A nanobody against a Pseudomonadota integrase DNA-binding domain

The starting design was a 126-residue nanobody, modelled with its long, acidic CDR3 across the target's strands and its CDR2 against neighbouring helices. The target was an integrase DNA-binding domain-containing protein from Pseudomonadota, possibly just one domain of it. All structures and binding effects described here were computed, not measured.

Target sequence: MVLTNTAIRHAKPRAKNYTLPDFDGLALFVNTKGTKSWHFRFSWAGKQPRISLGTYPEIGLRNARALRDIARAQVAKGIDPRDQRRLERNAKLLAERTPS

Starting nanobody: QVQLVESGGALVQPGGSLRLSCAASGFTISDYSMRWYRQAPGKEREWVAAIIRFLNFTTYEDSVKGRFTISRDDARNTVYLQMNSLKPEDTAVYYCAAHDELLDDDDDDDDDYEHWGQGTQVTVSS

Predicted structure:
Amino acid sequence: MVLTNTAIRHAKPRAKNYTLPDFDGLALFVNTKGTKSWHFRFSWAGKQPRISLGTYPEIGLRNARALRDIARAQVAKGIDPRDQRRLERNAKLLAERTPS
Amino acid sequence: QVQLVESGGALVQPGGSLRLSCAASGFTISDYSMRWYRQAPGKEREWVAAIIRFLNFTTYEDSVKGRFTISRDDARNTVYLQMNSLKPEDTAVYYCAAHDELLDDDDDDDDDYEHWGQGTQVTVSS
Repeated sequence: MVLTNTAIRHAKPRAKNYTLPDFDGLALFVNTKGTKSWHFRFSWAGKQPRISLGTYPEIGLRNARALRDIARAQVAKGIDPRDQRRLERNAKLLAERTPS
Repeated sequence: QVQLVESGGALVQPGGSLRLSCAASGFTISDYSMRWYRQAPGKEREWVAAIIRFLNFTTYEDSVKGRFTISRDDARNTVYLQMNSLKPEDTAVYYCAAHDELLDDDDDDDDDYEHWGQGTQVTVSS
């Protein structure tokens, strides 16, 4: 099934975190505090990892699907969307430190 | 230590303008999606504006479009909210927040990381 704007808006927190799936790896993750996050799950090296695309409502369903499609295209080219972001962060952290 | 400090909240008359600042320390704002939220007395917190890192894109809640502008100054590591044509319904505590997109590969229950400021009061009154 695919998500609708109504289902997203009305999703309420539960006793445990849960997800509402869209298609092509996109899902809405609802935590116990009621925060709604867009997660993209993809196949990589025999595993099913995730990346967060952002939170609702500042990223609506249309934009979440656009971000999912960008990440899917990276995976299709053999690029792990997590690695580029981790490398950029690690490089910046190293550059900010003073060598001793 | 990660810290966000909002400033610039004030009492202003309807139709006035105000610029809020959110200064970040302990991290680089260009690595995160940066957001403004607000909470009026007796109401739930609501989203106002965001800079979406992944798209390099700004977006706004409908009631503030055309009146508010989110921006950032990477050299000062600071996010701004320029608020024009202020109305009494804009009265609220305004919060800045940072969102990290990376999740733990080994924990399906891992949640988004958010860091929040303590807020700055904006009051629009005759």

Numbering runs sequentially along each chain, not by an antibody scheme. In CDR3, L103 lay against target H39, R50, I51 and S52, while D100, E101, D105 and D108 formed salt bridges with target arginines. In CDR2, L55 rested on target L67 and I70. Binder R35 hydrogen-bonded to target T55 and paired with target E58, which also met the nanobody's framework residue W47. Each design was made from, and compared with, the best one so far, called the parent.

Design 1. E101D shortened a CDR3 glutamate that had a backbone hydrogen bond with target S52 and a salt bridge with target R85. The design was predicted to bind worse. It could not be placed reliably on the target, so the idea that aspartate holds its charge too close to the backbone is only an inference.

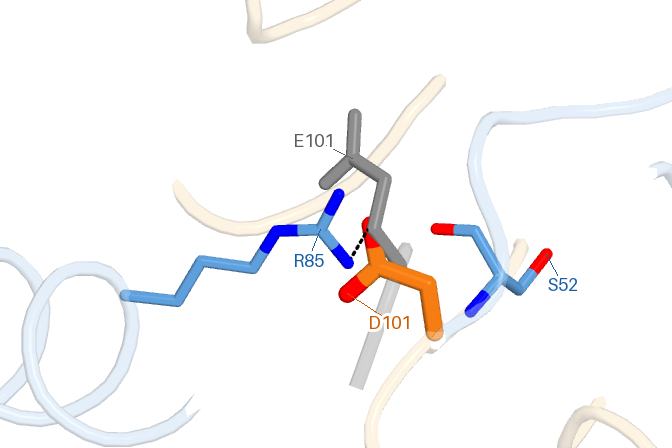
E101D beside target S52 and R85, with the old side chain gray, the new one orange and target residues blue. These views use one predicted model apiece and draw its polar contacts as dashes; the description keeps to bonds found in a majority of the models.

Design 2. A50H put a bulky ring in place of a CDR2 alanine that had no consistent target contact. Predicted binding was far worse, and no dependable pose emerged. The position may have too little room for histidine.

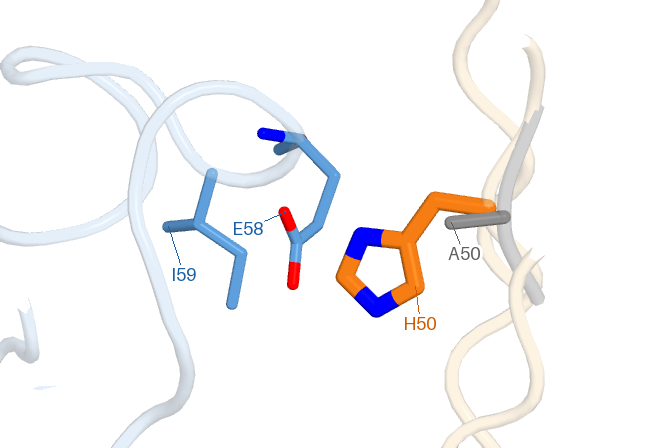
A50H near target E58 and I59, with the variant laid onto the parent's pose.

Design 3. T58I/L103I changed a CDR2 threonine without lasting contacts and the CDR3 leucine lying on target H39, R50, I51 and S52. The pair was predicted to bind better and became the parent. I58 made no steady contact, and I103 kept the leucine's partners. The pose shifted, bringing binder I52 onto target G54 and binder F57 onto target I59 and L67, while binder E101 lost its backbone bond to target S52. A closer seating of CDR2 may explain the gain, but this design alone could not separate the substitutions.

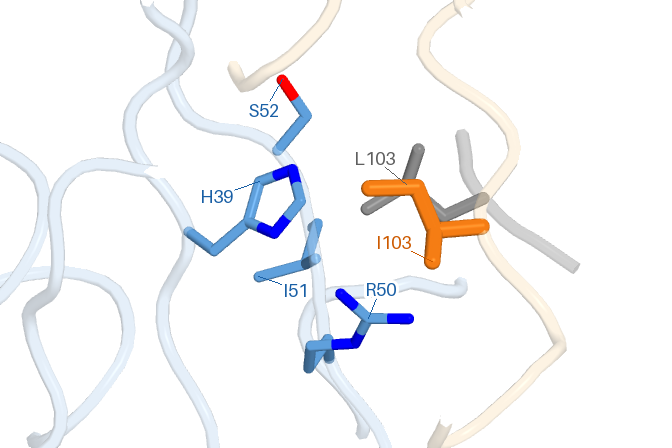
L103I among target H39, R50, I51 and S52.

Design 4. D105W replaced a CDR3 aspartate that only grazed target R50 in the parent. The prediction was for worse binding. Tryptophan reached target F29, H39 and R50, but binder I103 came away from target R50 and S52, suggesting that the large ring gained its place at a neighbour's expense.

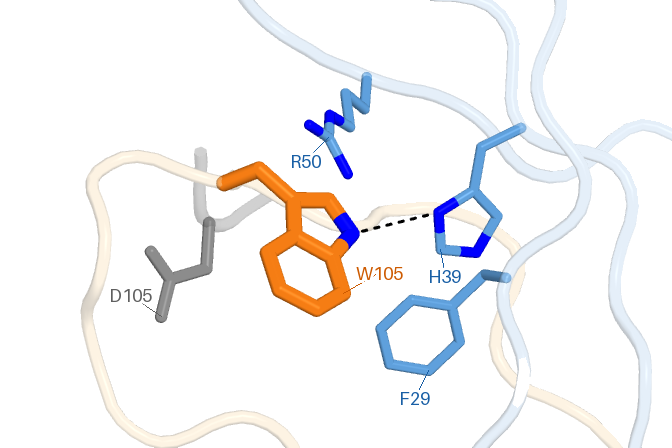
D105W with target F29, H39 and R50.

Design 5. F57Y added a hydroxyl to the CDR2 ring resting on target I59, N63 and L67. This variant was predicted to bind worse. Tyrosine only brushed I59 and N63, and binder F54 lost contact with target I51. The largely hydrophobic patch probably accommodates a polar group poorly.

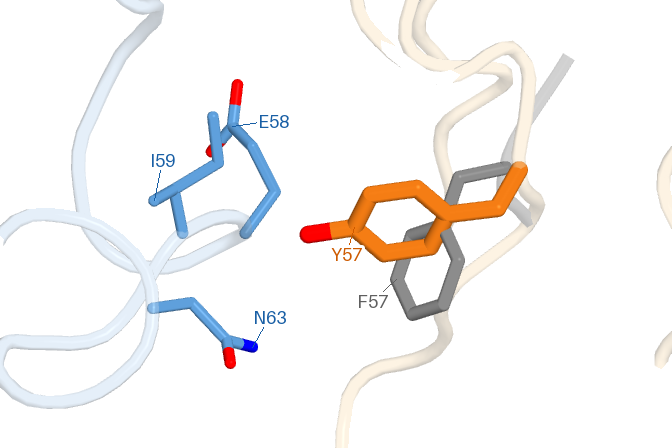
F57Y near target E58, I59 and N63, with the parent laid onto the new pose.

Design 6. N56H/D106Q altered a CDR2 and a CDR3 residue, neither in regular contact with the target. Together they were predicted to bind far worse. The model settled on no trustworthy pose, so contacts explain nothing here, and neither substitution can be singled out.

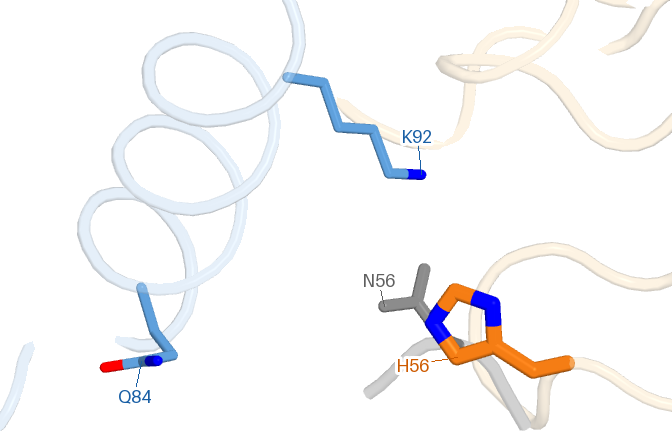
N56H with target Q84 and K92.

Design 7. R53T removed a CDR2 arginine that lightly touched target Q84. Binding was predicted to be worse. Threonine met target R85 and hydrogen-bonded to it, but binder F54 lost target I51 and binder F57 lost target L67. The new polar contact apparently did not repay the lost hydrophobic packing.

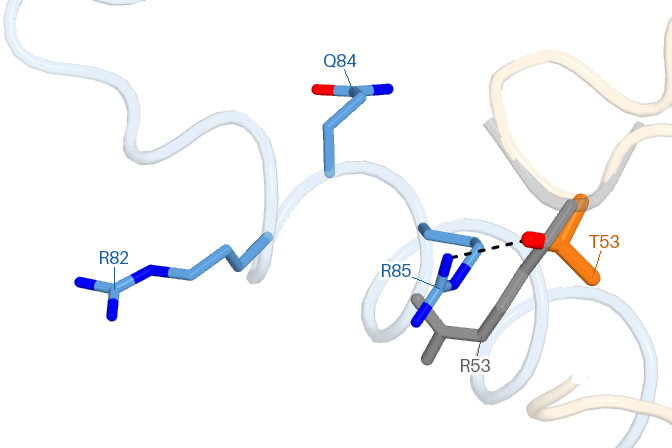
R53T beside target R82, Q84 and R85.

Design 8. E101S put a small, neutral side chain in place of the glutamate, which in this parent lay against target S52. It was predicted to bind worse. Serine hardly reached S52, and binder R35 no longer packed against target E58. Lost length, lost charge or both could be responsible.

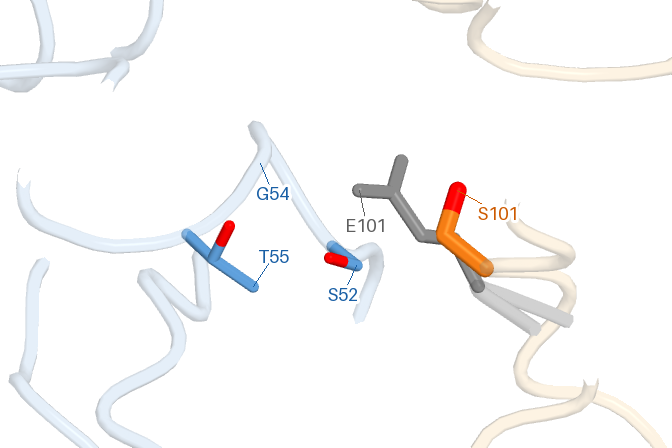
E101S with target S52, G54 and T55.

Design 9. D110Y exchanged a CDR3 aspartate in marginal contact with target N17 for an aromatic residue. Predicted binding was better, and the substitution was carried forward. Tyrosine lay on target F29 and H39 and made a backbone hydrogen bond with N17. Its ring probably covered an aromatic surface on the strands that aspartate had left unused, and unlike W105 it did so without disturbing binder I103.

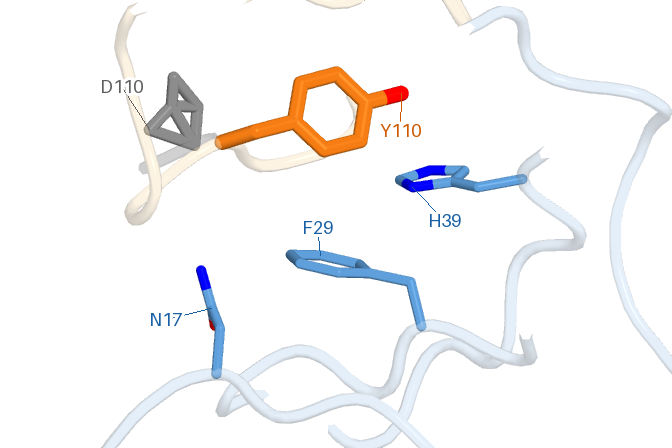
D110Y with target N17, F29 and H39.

Design 10. D112P replaced a CDR3 aspartate that hydrogen-bonded to target S37. The design was predicted to bind better and took over as parent. Proline sat against target T35, binder Y110 moved onto target S37, and binder D111 engaged target N31 and K33. Y110 gave up its bond to target N17, and binder E101 loosened from target S52. Proline may have held the loop in a shape that suited its neighbours.

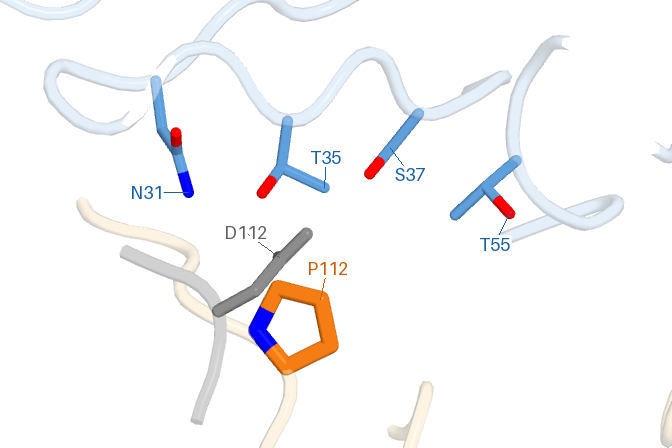
D112P with target N31, T35, S37 and T55.

Design 11. I29V trimmed a methyl group from a CDR1 residue with no stable target contact. Predicted binding was essentially unchanged, and the parent was retained. Valine also stayed clear of the target, as fits a conservative change outside the interface.

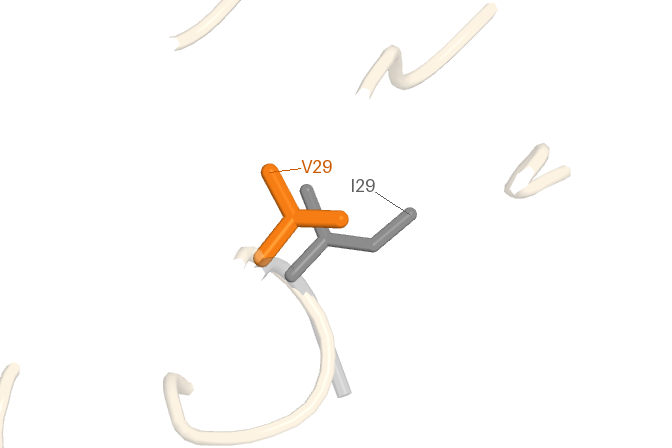
I29V, with no target residue close enough to draw.

Design 12. E101Q kept the length but removed the charge of the glutamate, now only loosely touching target S52, G54 and T55. It was predicted to bind far worse. Glutamine skimmed S52 in a shifted pose, where binder I103 lost target I51 and S52 and binder Y110 lost target S37. Taken with the aspartate and serine results, this suggests that both charge and reach matter, even with little direct contact.

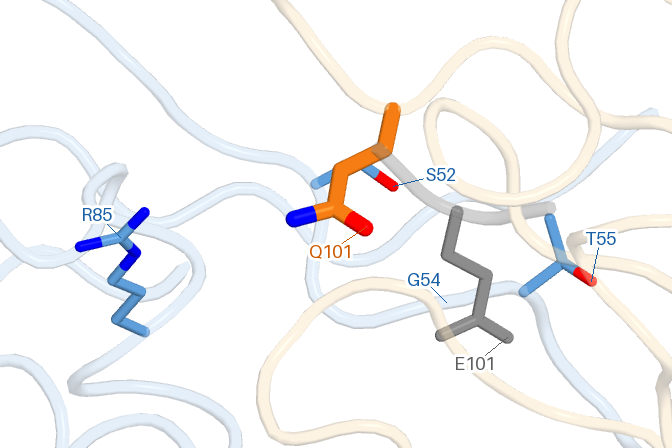
E101Q near target S52, G54, T55 and R85.

Design 13. T59H/E101Y changed the same glutamate along with a CDR2 threonine that hydrogen-bonded to the backbone of target E58. The combination gave far worse predicted binding. H59 only grazed target N63, while Y101 made a backbone bond with target S52 and leaned on target R85. The pose moved, and binder R35 lost its polar links to target T55 and E58. That disruption may have contributed, though the cost could not be divided between the substitutions.

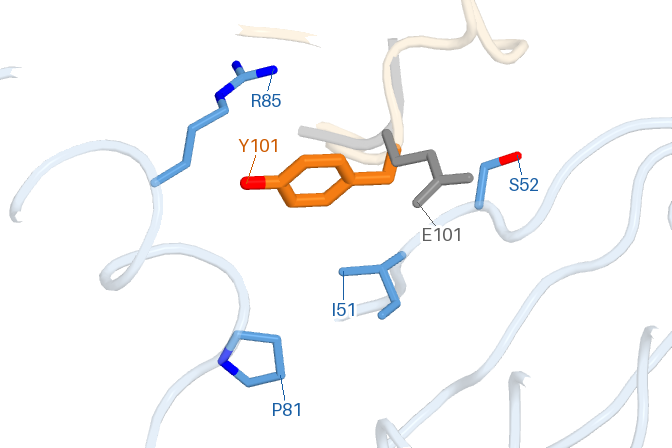
E101Y near target I51, S52, P81 and R85, with the parent laid onto the new pose.

Design 14. D31W/F54V replaced a CDR1 aspartate at the fringe of target R85, R89 and K92, and a CDR2 phenylalanine nestled among target I51, L53, L67 and A71. This design was predicted to bind far worse. In a shifted pose, W31 reached target A91 and K92, but V54 held no steady contact. Vacating the hydrophobic patch is a plausible cause, although F54V was never tried alone.

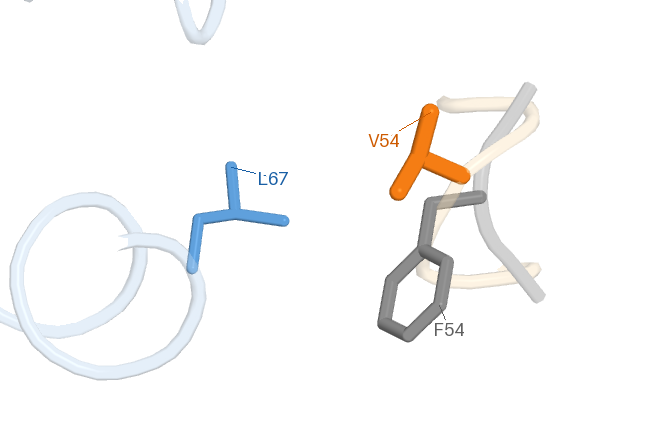
F54V near target L67, with the parent laid onto the new pose.

Design 15. D31R reversed the charge of that aspartate near target R85, R89 and K92. Predicted binding became worse. Arginine found no lasting partner, and binder D111 lost its packing against target K33. A positive side chain is probably unwelcome beside this basic helix.

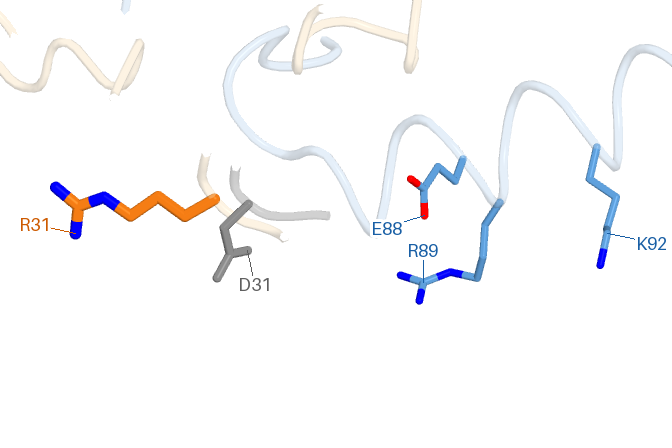
D31R with target E88, R89 and K92.

Design 16. I103L restored the original leucine where isoleucine contacted target H39, R50, I51 and S52. The reversion was predicted to bind worse. Leucine touched the same residues, so the contacts do not explain the difference, though isoleucine's branching near the backbone may fit the strand better. The result supports a contribution from L103I in design 3 and leaves that of T58I unknown.

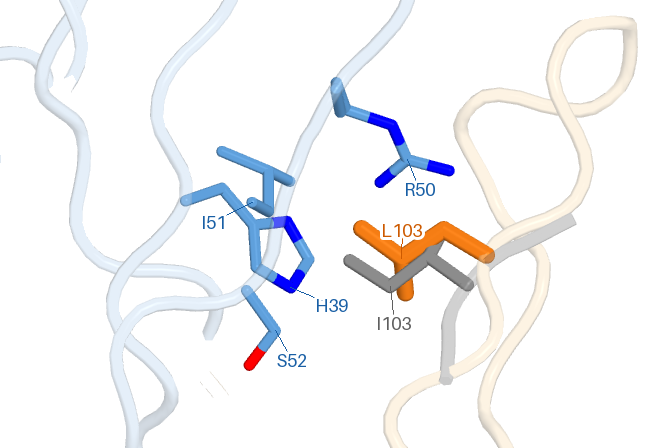
I103L among target H39, R50, I51 and S52.

Design 17. D111N neutralised a CDR3 aspartate that hydrogen-bonded to target N31 and formed a salt bridge with target K33. It was predicted to bind about as well as the parent and was not kept. Asparagine preserved the bond to N31 without the salt bridge, implying that this charge pair added little.

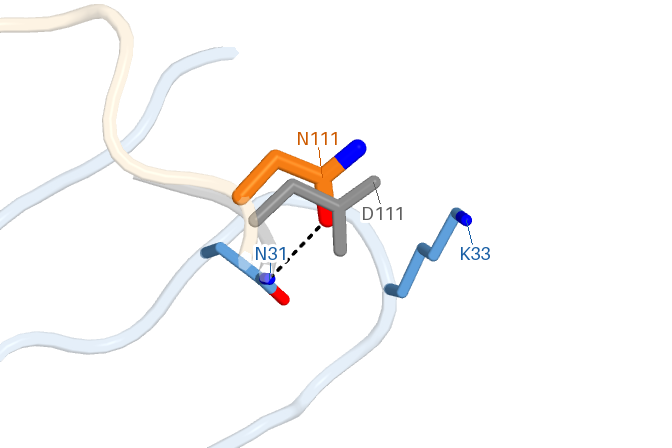
D111N beside target N31 and K33.

Design 18. E101Y, this time alone, replaced the glutamate lying loosely by target S52, G54 and T55. Binding was predicted to be far worse. Tyrosine pressed against target S52 and R85, but binder Y110 and D111 lost their packing with target S37 and K33, respectively. Added contact apparently could not replace the carboxylate, and the substitution was costly even without T59H.

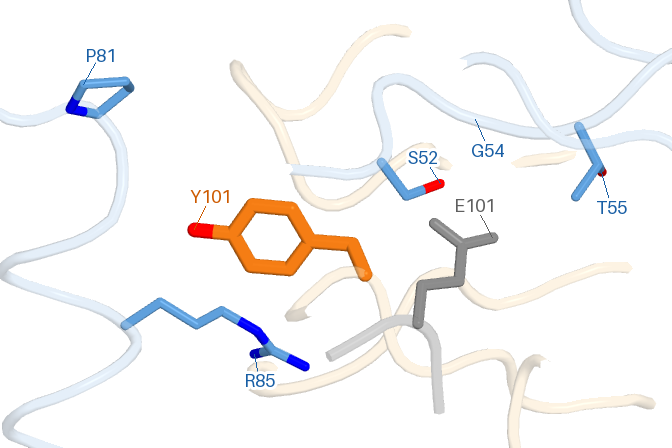
E101Y with target S52, G54, T55, P81 and R85.

Design 19. F57Q put a flexible amide in place of the ring on target I59, N63 and L67. The variant was predicted to bind far worse. Glutamine kept only L67, binder T59 lost its bond to target E58, and binder I103 left target I51 and S52. As with tyrosine, the likely lesson is that this site prefers a wholly nonpolar ring.

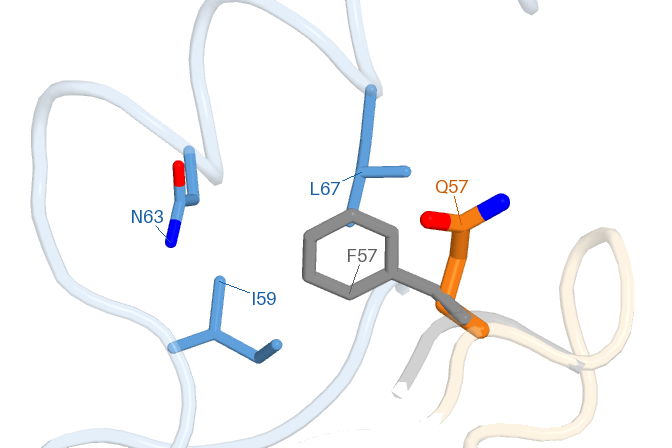
F57Q with target I59, N63 and L67.

The best design overall was design 10, carrying T58I/L103I/D110Y/D112P. It was predicted to bind far better than the starting nanobody, with moderate confidence in the modelled interface.

Final nanobody: QVQLVESGGALVQPGGSLRLSCAASGFTISDYSMRWYRQAPGKEREWVAAIIRFLNFITYEDSVKGRFTISRDDARNTVYLQMNSLKPEDTAVYYCAAHDELIDDDDDDYDPYEHWGQGTQVTVSS

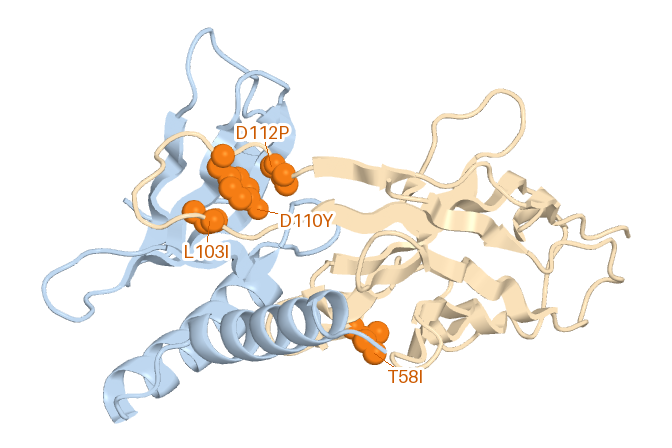
The final complex, with the target pale blue, the binder pale orange and side chains that differ from the start as orange spheres.

The predictions favored a binder that covers two neighbouring surfaces. On the target's strands, they preferred isoleucine to leucine at binder position 103, against target H39 and R50 to S52. They also favored tyrosine at 110 over target F29, S37 and H39, and proline at 112 beside target T35. Position 111 accepted either an acid or an amide bonding to target N31. On the hydrophobic patch formed by target I51, L53, I59, L67 and A71, they favored the CDR2 phenylalanines F54 and F57, with direct evidence only for F57.

Around these, the best model kept polar links from binder R35, Y37 and T59 to the target's T55 and E58 loop, and from binder D105 to target R82 and R86. Glutamate at binder position 101 outperformed every replacement tried despite its sparse contacts. The predictions argued against polar groups at binder position 57, positive charge at 31, bulky rings at 50 or 105, threonine at 53 and the N56H/D106Q pair. New contacts did not pay when they pulled binder F54, F57 or I103 away from the target.